Substitutions in a minibinder against an archaeal activating enzyme

The target was a pyruvate formate-lyase activating enzyme from Archaea, possibly a single domain of it, and the binder was an 86-residue miniprotein.

Target sequence: MQKDISMYSMRFLAIDVGMGTQDILLYDSRQNIENCVKMVLPSQTRIIAHQVADATRSKQDIVLVGETMGGGPSTGAVKRHIEAGLTVYATEKAALTLNDDLDKVKEMGVVMINEDEEHELNAARIRMCDVDKQALEKALSFFGVKFPDKFAVAVQDHGYSPDTSNRIFRFDYFRRIIEAGGTLDSFVYKGNIPDRFTRMKAVERTLPGALLMDTGFAAIRGALLDEAASYPCLVVNIGNGHTLASVVDGKKLLSLFEHHTHQMTTAGLDDYLKRLCEGTLGFREIFDAGGHGCYVGEAVGLENLGSILVTGPNRSIMRRSALGVRFAAPFGDMMLTGCFGLMDAYLNYARN

Starting binder: DDEEELKEEYLSSDFTKDLLKRFEDDYEESGYKKVSEKERFDKDLNALIAVATYRNEKTGKERTYLYAYLSPSDLDDVVVFRFQIS

Backbone model:
Amino acid sequence: MQKDISMYSMRFLAIDVGMGTQDILLYDSRQNIENCVKMVLPSQTRIIAHQVADATRSKQDIVLVGETMGGGPSTGAVKRHIEAGLTVYATEKAALTLNDDLDKVKEMGVVMINEDEEHELNAARIRMCDVDKQALEKALSFFGVKFPDKFAVAVQDHGYSPDTSNRIFRFDYFRRIIEAGGTLDSFVYKGNIPDRFTRMKAVERTLPGALLMDTGFAAIRGALLDEAASYPCLVVNIGNGHTLASVVDGKKLLSLFEHHTHQMTTAGLDDYLKRLCEGTLGFREIFDAGGHGCYVGEAVGLENLGSILVTGPNRSIMRRSALGVRFAAPFGDMMLTGCFGLMDAYLNYARN
Amino acid sequence: DDEEELKEEYLSSDFTKDLLKRFEDDYEESGYKKVSEKERFDKDLNALIAVATYRNEKTGKERTYLYAYLSPSDLDDVVVFRFQIS
């Protein structure tokens, strides 16, 4: 005799953390997915960049506290603050946002402090985190929406690599999973985050029990929820920083490609993807060009694909592609593709 | 008045402009074109509420989105809620 309480109501917040925006889906099992609450906010790195810039304009020193998070805009704002002749203090976890190598953070001019010193400084305290629970709760409360206690989060974790290239670590880790016969589920973490994925672990400390994914794999998983998905499927996520592509058959990943988005042209990407499918794309040509690499476990010619799906904020690169692509719009919303990947992963985890 | 100033602040921010362009690009790439838009200011929420309807020119299907723009007092930036309501 057993009561399955988990099937009465399931609510969780899916958060896809990008460089410019964070995209948010409040999944509620009692509603159609199309009717679930959805938010698009500035990313935390943009919000923190504004806080730093405000301190710079006010000629106020700052202290960075909290967790390791995504850089970009916030790192740029910190550099401008230092260039303006103002002081940046930081705890170790917050400082790792700026660089994996703390000696390089010190070389920037950042003054390292212990956590017990953060309240003693005459400086504006700025909390570093990829997810601001309190801010999200306030945002939902404006519409009388209760904040859930379950979370799924996607971040781009380059892997902690103070002594080596992050390109080497990250891609090699993913390649090994695929070589071992890995599936889409092999890229979902709940309580088993690899030690070197320090950004994901920081999110887990903020949101205990959260399901974690890489943004690229969340986007791939979400794109495959489009009704047009037909296997084998070439799925391409063209993110703000990275383009990630895989040929997927059912749940199995047959290949992987990762490169920097800003180096992609329409014709160049078409050529890479064709050769990825054919098994003629070389690892060295991608890596030596500054990309992350490619791996082909099983070749599938372009003519044998059931579909080609493209997603991501920079998908317009493929608007004039010769490959017969379709822009994925799972549940009619292209922007939430990563959130739908997180949703599908969470639902699959909860059923098993 | 205060409402007009907040509305102008919400709509003139670089973040809002960039985000609205991304929404419009997404709809255009899906074959949807805006056919109507209404907006009002909600004094209780200090929020700009916009409702926009888009129509797919090939299929004739319509979608209606609600946008809520607000800036909670503790944030330096705009929060945007987007709901598909039909």

The target's site included a strand from K38 to P42, helices carrying R46, H50, F143 and R315, and loops around T21 and from F327 to L336. The binder met it mainly with its second helix and its third and fourth strands. All structures and binding effects here are model predictions, not experimental findings. Each mutant was compared with the working design, the best one up to that point.

The predicted change in binding for L19Q was a large decrease. In the binder's second helix, L19 had packed against the target's V40, while the glutamine mutant had no reliable pose. A polar amide was probably a poor partner for that hydrophobic side chain.

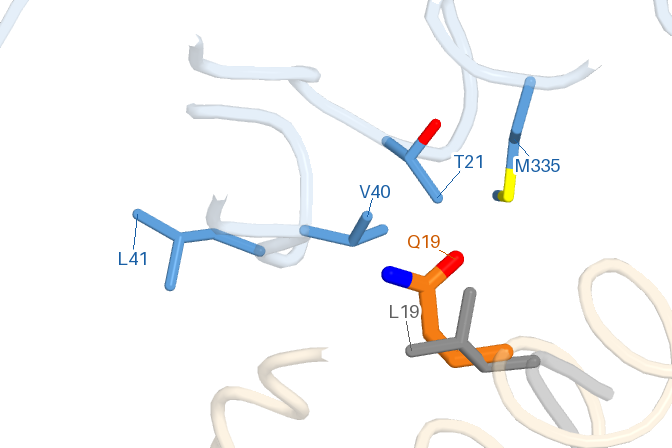
L19Q laid onto the earlier pose near target T21, V40, L41 and M335, with the old side chain gray, the new one orange and target residues blue. Only one of the repeated predictions is pictured each time, with dashes for its possible hydrogen bonds; the discussion ignores those that don't recur across predictions.

In the D76G mutant, predicted recognition of the target was about equal to that of the working design. Glycine removed a negative charge from a binder loop close to the target's D54, but only grazed H50, and binder L70 lost contact with F143. Any relief from repulsion may have been offset, and D76 stayed.

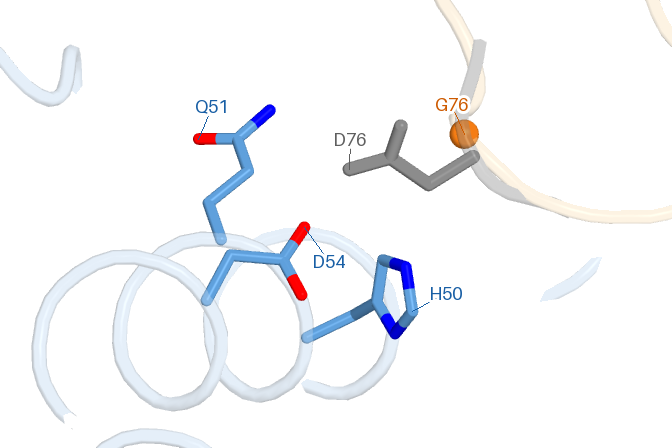
D76G beside target H50, Q51 and D54.

Predicted affinity went down with R22F. The arginine, in the second helix, had hydrogen-bonded to the target's T21. Phenylalanine cannot make that bond, which may be why the model could not place the mutant with confidence.

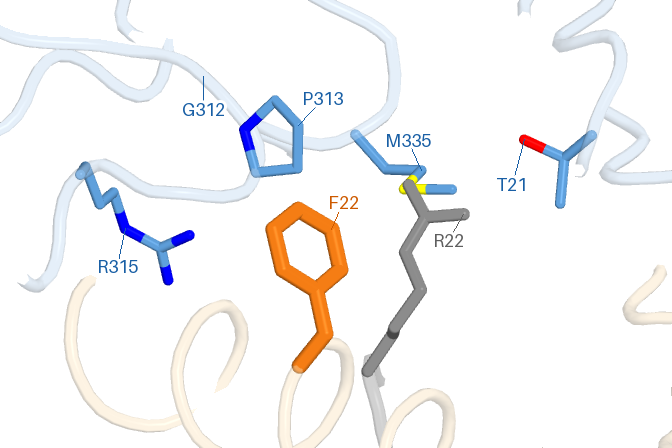
R22F near target T21, P313, R315 and M335.

With Y65R, the binder was predicted to hold the target less firmly. This third-strand tyrosine had no steady target contact, so the contacts do not explain the result or the mutant's uncertain pose. It may have supported the binder's own fold.

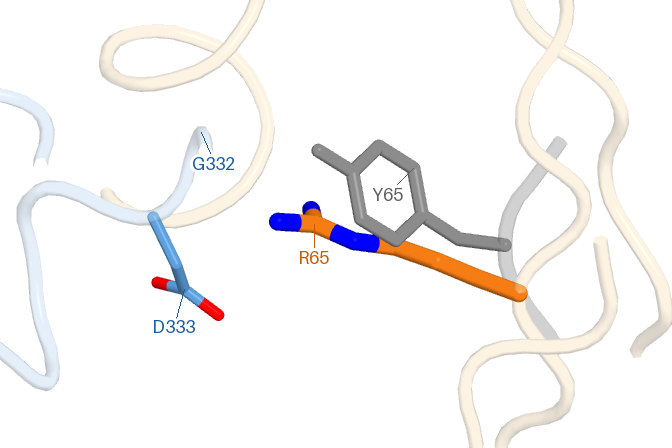
Y65R near target G332 and D333.

For A68G, the predicted change was an increase in binding, and this mutant became the working design. The third-strand alanine had packed on the target's F143; glycine made no steady contact, and the pose shifted. Binder F15 left L41 and P42 and gained G20, L19 gained T21, and D26 formed a hydrogen bond to the backbone of M335, while binder L45 lost F142. Removing a methyl group seems to have let the second helix settle more favorably.

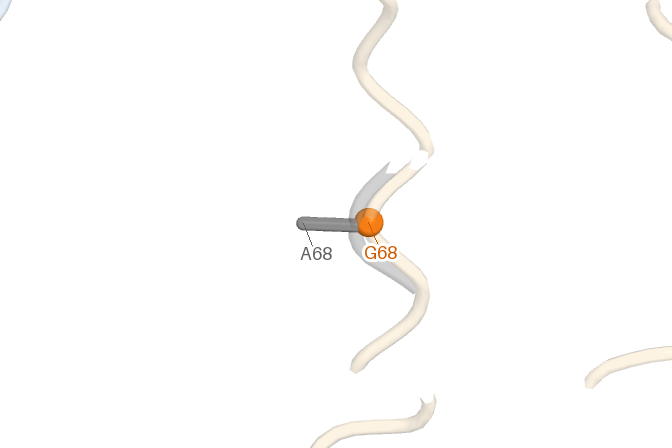
A68G with the old binder laid onto the new pose and no target residue close enough to draw.

Recognition was predicted to be poorer in the L70K mutant. In the shifted pose, neither leucine nor lysine at this third-strand position touched the target steadily. The contacts leave the loss unexplained, though a charge may have disturbed packing within the binder.

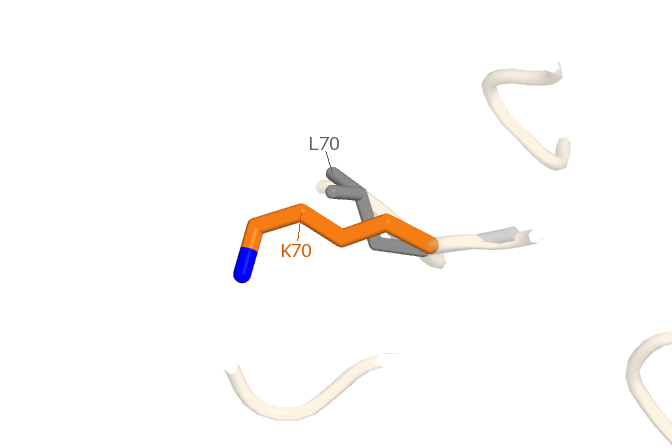
L70K, with no target residue close enough to draw.

Computed affinity fell sharply with D26S. From the second helix, D26 had formed a salt bridge with the target's R315, packed on M334 and M335, and hydrogen-bonded to the M335 backbone. The mutant had no dependable pose, plausibly because serine is uncharged and too short to sustain that network.

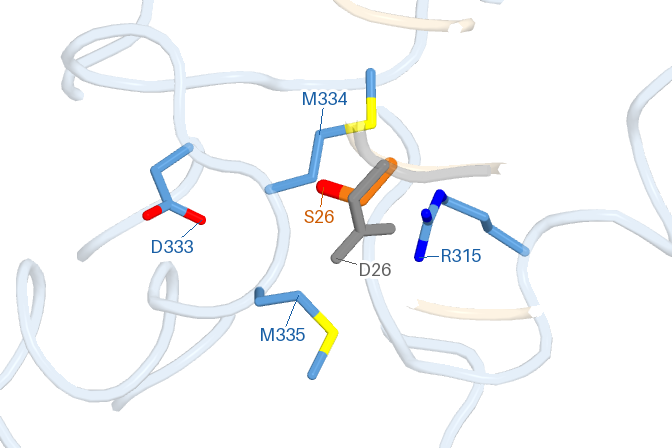
D26S near target R315, D333, M334 and M335.

With R22D, the binder was expected to hold the target far less firmly. In the working design, R22 lay against the target's P313 and M335, and the aspartate mutant could not be placed reliably. Together with R22F, this suggested a preference for a long, flexible side chain with a positive tip, which neither replacement offered.

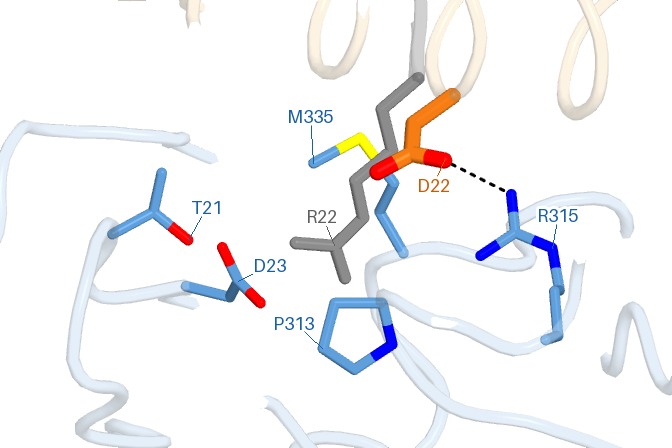
R22D near target T21, D23, P313, R315 and M335.

The predicted effect of S30W was a decrease in binding. At this second-helix position, tryptophan retained serine's hydrogen bond to the target's G332 backbone and added packing on A329 and G332, while binder R63 gained a salt bridge with E34. However, binder F15 lost G20 and D26 lost its bond to M335. The bulky ring may have nudged the helix away from more valuable contacts.

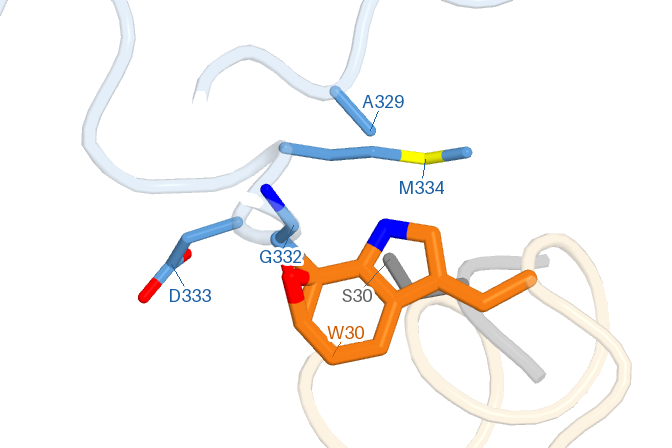
S30W beside target A329, G332, D333 and M334.

In the F23Y mutant, modelled recognition was poorer than in the working design. F23, also in the second helix, had packed on the target's V40 and M335. Tyrosine kept only M335, and binder F15 and L19 lost G20 and T21, respectively. The added hydroxyl probably fitted badly between those hydrophobic side chains.

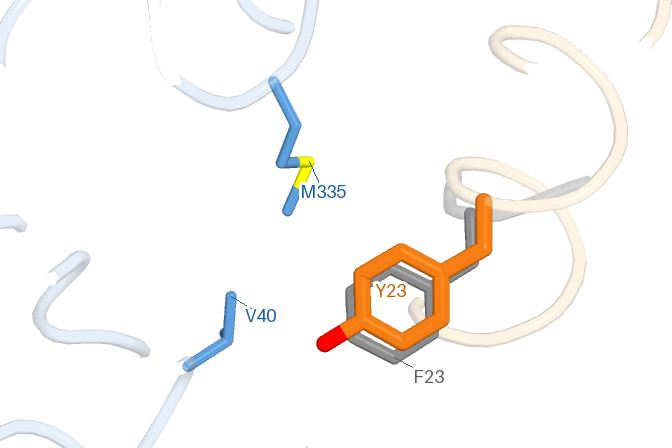
F23Y beside target V40 and M335.

Predicted affinity dropped steeply with I85R. This fourth-strand isoleucine had only brushed the target's F143, and the mutant had no convincing pose. So light a contact hardly explains the loss, although arginine may have brought a charge into hydrophobic surroundings.

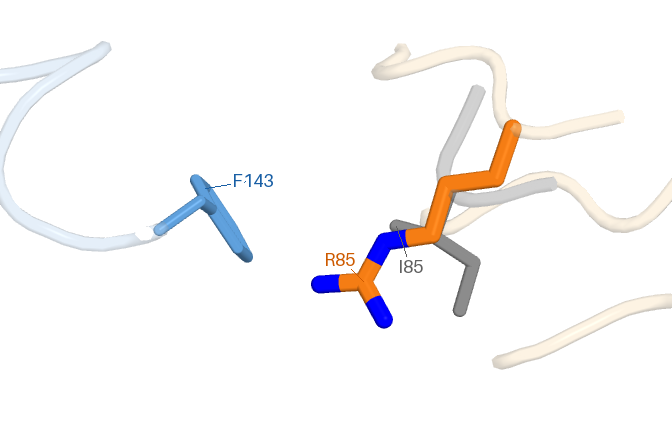
I85R laid onto the earlier pose near target F143.

With R63W, the predicted hold on the target was much weaker. R63 had reached from the third strand to hydrogen-bond with the backbone of the target's G332. The mutant's placement was uncertain, and a rigid indole presumably could not reproduce the arginine's reach and geometry.

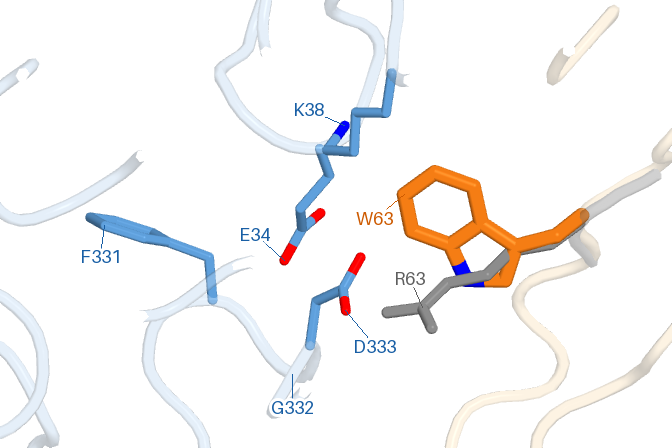
R63W laid onto the earlier pose near target E34, K38, F331, G332 and D333.

For R82Q, the computed change was a large decrease in binding. In the fourth strand, R82 had packed on the target's V40 and paired with it backbone to backbone, whereas glutamine only grazed K38 and M39. Binder F15 traded G20 for P42, L19 lost T21, and K61 lost its salt bridge with E34, while L45 and L70 picked up F142. Glutamine has the same backbone groups, so the arginine side chain probably helped position the strand for pairing.

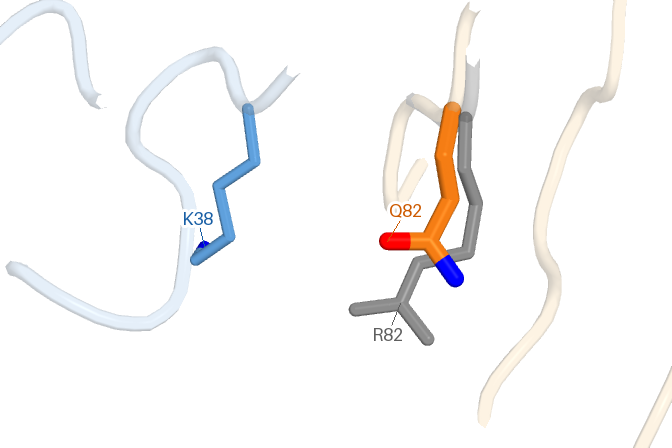
R82Q near target K38, with the old binder laid onto the new pose.

Predicted recognition was far poorer in the F83D mutant. This fourth-strand phenylalanine had rested against the target's V37, M39 and F143, and no trustworthy pose emerged without it. Aspartate likely gave up that packing while putting a charge against a hydrophobic patch.

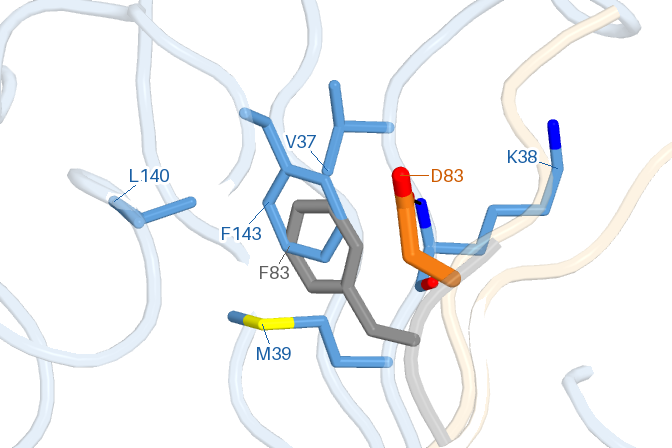
F83D near target V37, K38, M39, L140 and F143.

Modelled affinity was sharply down with R63N. As with tryptophan, replacing the third-strand arginine that bonded to the target's G332 left the pose unresolved. Asparagine can donate hydrogen bonds too, so arginine's length or charge probably mattered.

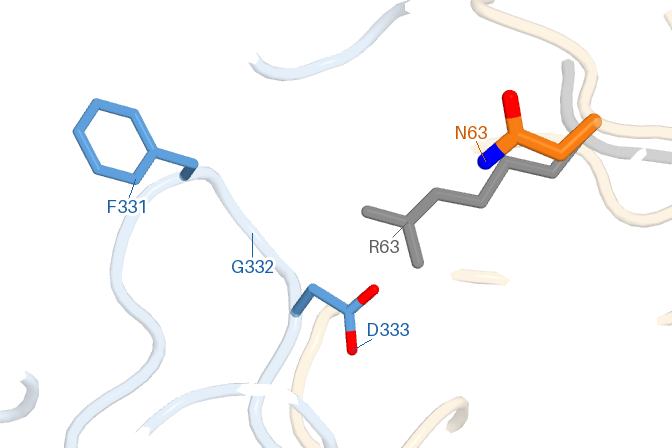
R63N laid onto the earlier pose near target F331, G332 and D333.

With E29D, the binder was predicted to hold the target much more firmly, and the substitution joined A68G in the working design. Both acids at this second-helix position formed salt bridges with the target's R315 and R319 and packed on F327 and M334. The unchanged partners do not explain the gain. Aspartate, one methylene shorter, may have fitted them better or given up less flexibility on binding.

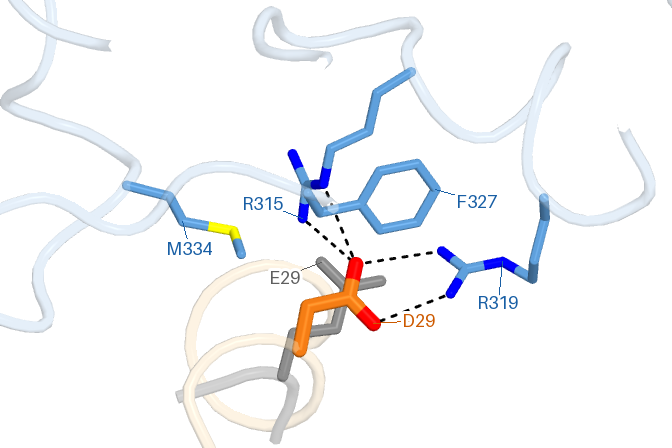
E29D beside target R315, R319, F327 and M334.

The predicted change for F15Y was an increase in binding, and it was carried forward. At this second-helix position, tyrosine preserved phenylalanine's packing on the target's G20 and R46 and added a hydrogen bond to the G20 backbone. The same hydroxyl that was unfavorable at binder position 23 apparently found a polar partner here.

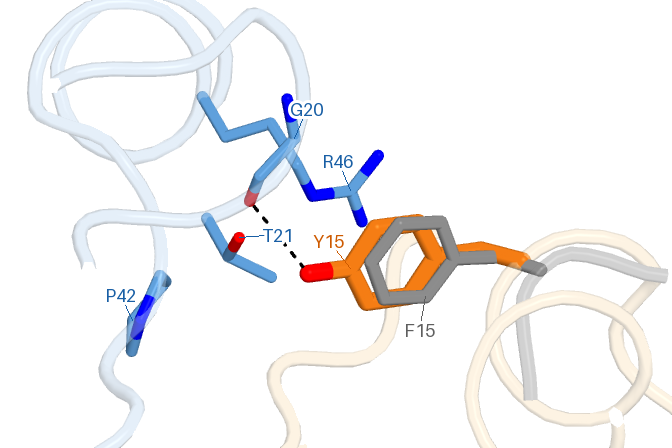
F15Y beside target G20, T21, P42 and R46.

The best design overall was F15Y/E29D/A68G, with a confidently modelled interface and far better predicted binding than the starting design.

Final binder: DDEEELKEEYLSSDYTKDLLKRFEDDYEDSGYKKVSEKERFDKDLNALIAVATYRNEKTGKERTYLYGYLSPSDLDDVVVFRFQIS

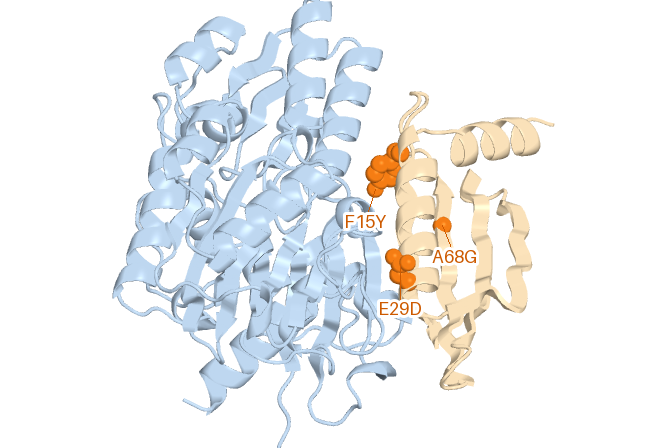
The final complex, with the target pale blue, the binder pale orange and the side chains that differ from the start as orange spheres.

Against this target, the predictions favor a binder helix that matches each patch it crosses. That means aspartates at 26 and 29 facing the target's R315, with 29 also reaching R319, and hydrophobic L19 and F23 along the target's T21, V40 and M335. They favor arginine at binder position 22 against P313 and M335, and a tyrosine at 15 that can bond to the G20 backbone.

In the binder's sheet, they favor R63 reaching the target's G332 backbone, R82 in a strand paired with V40, an aromatic F83 against M39 and F143, and glycine over alanine at 68. They disfavor polar groups at 19, 23 and 83, loss of the charge at 26, tryptophan at 30 and the replacements tried for the three arginines. Positive charges at 65, 70 and 85 were also predicted to weaken binding, even though those positions made little or no contact with the target.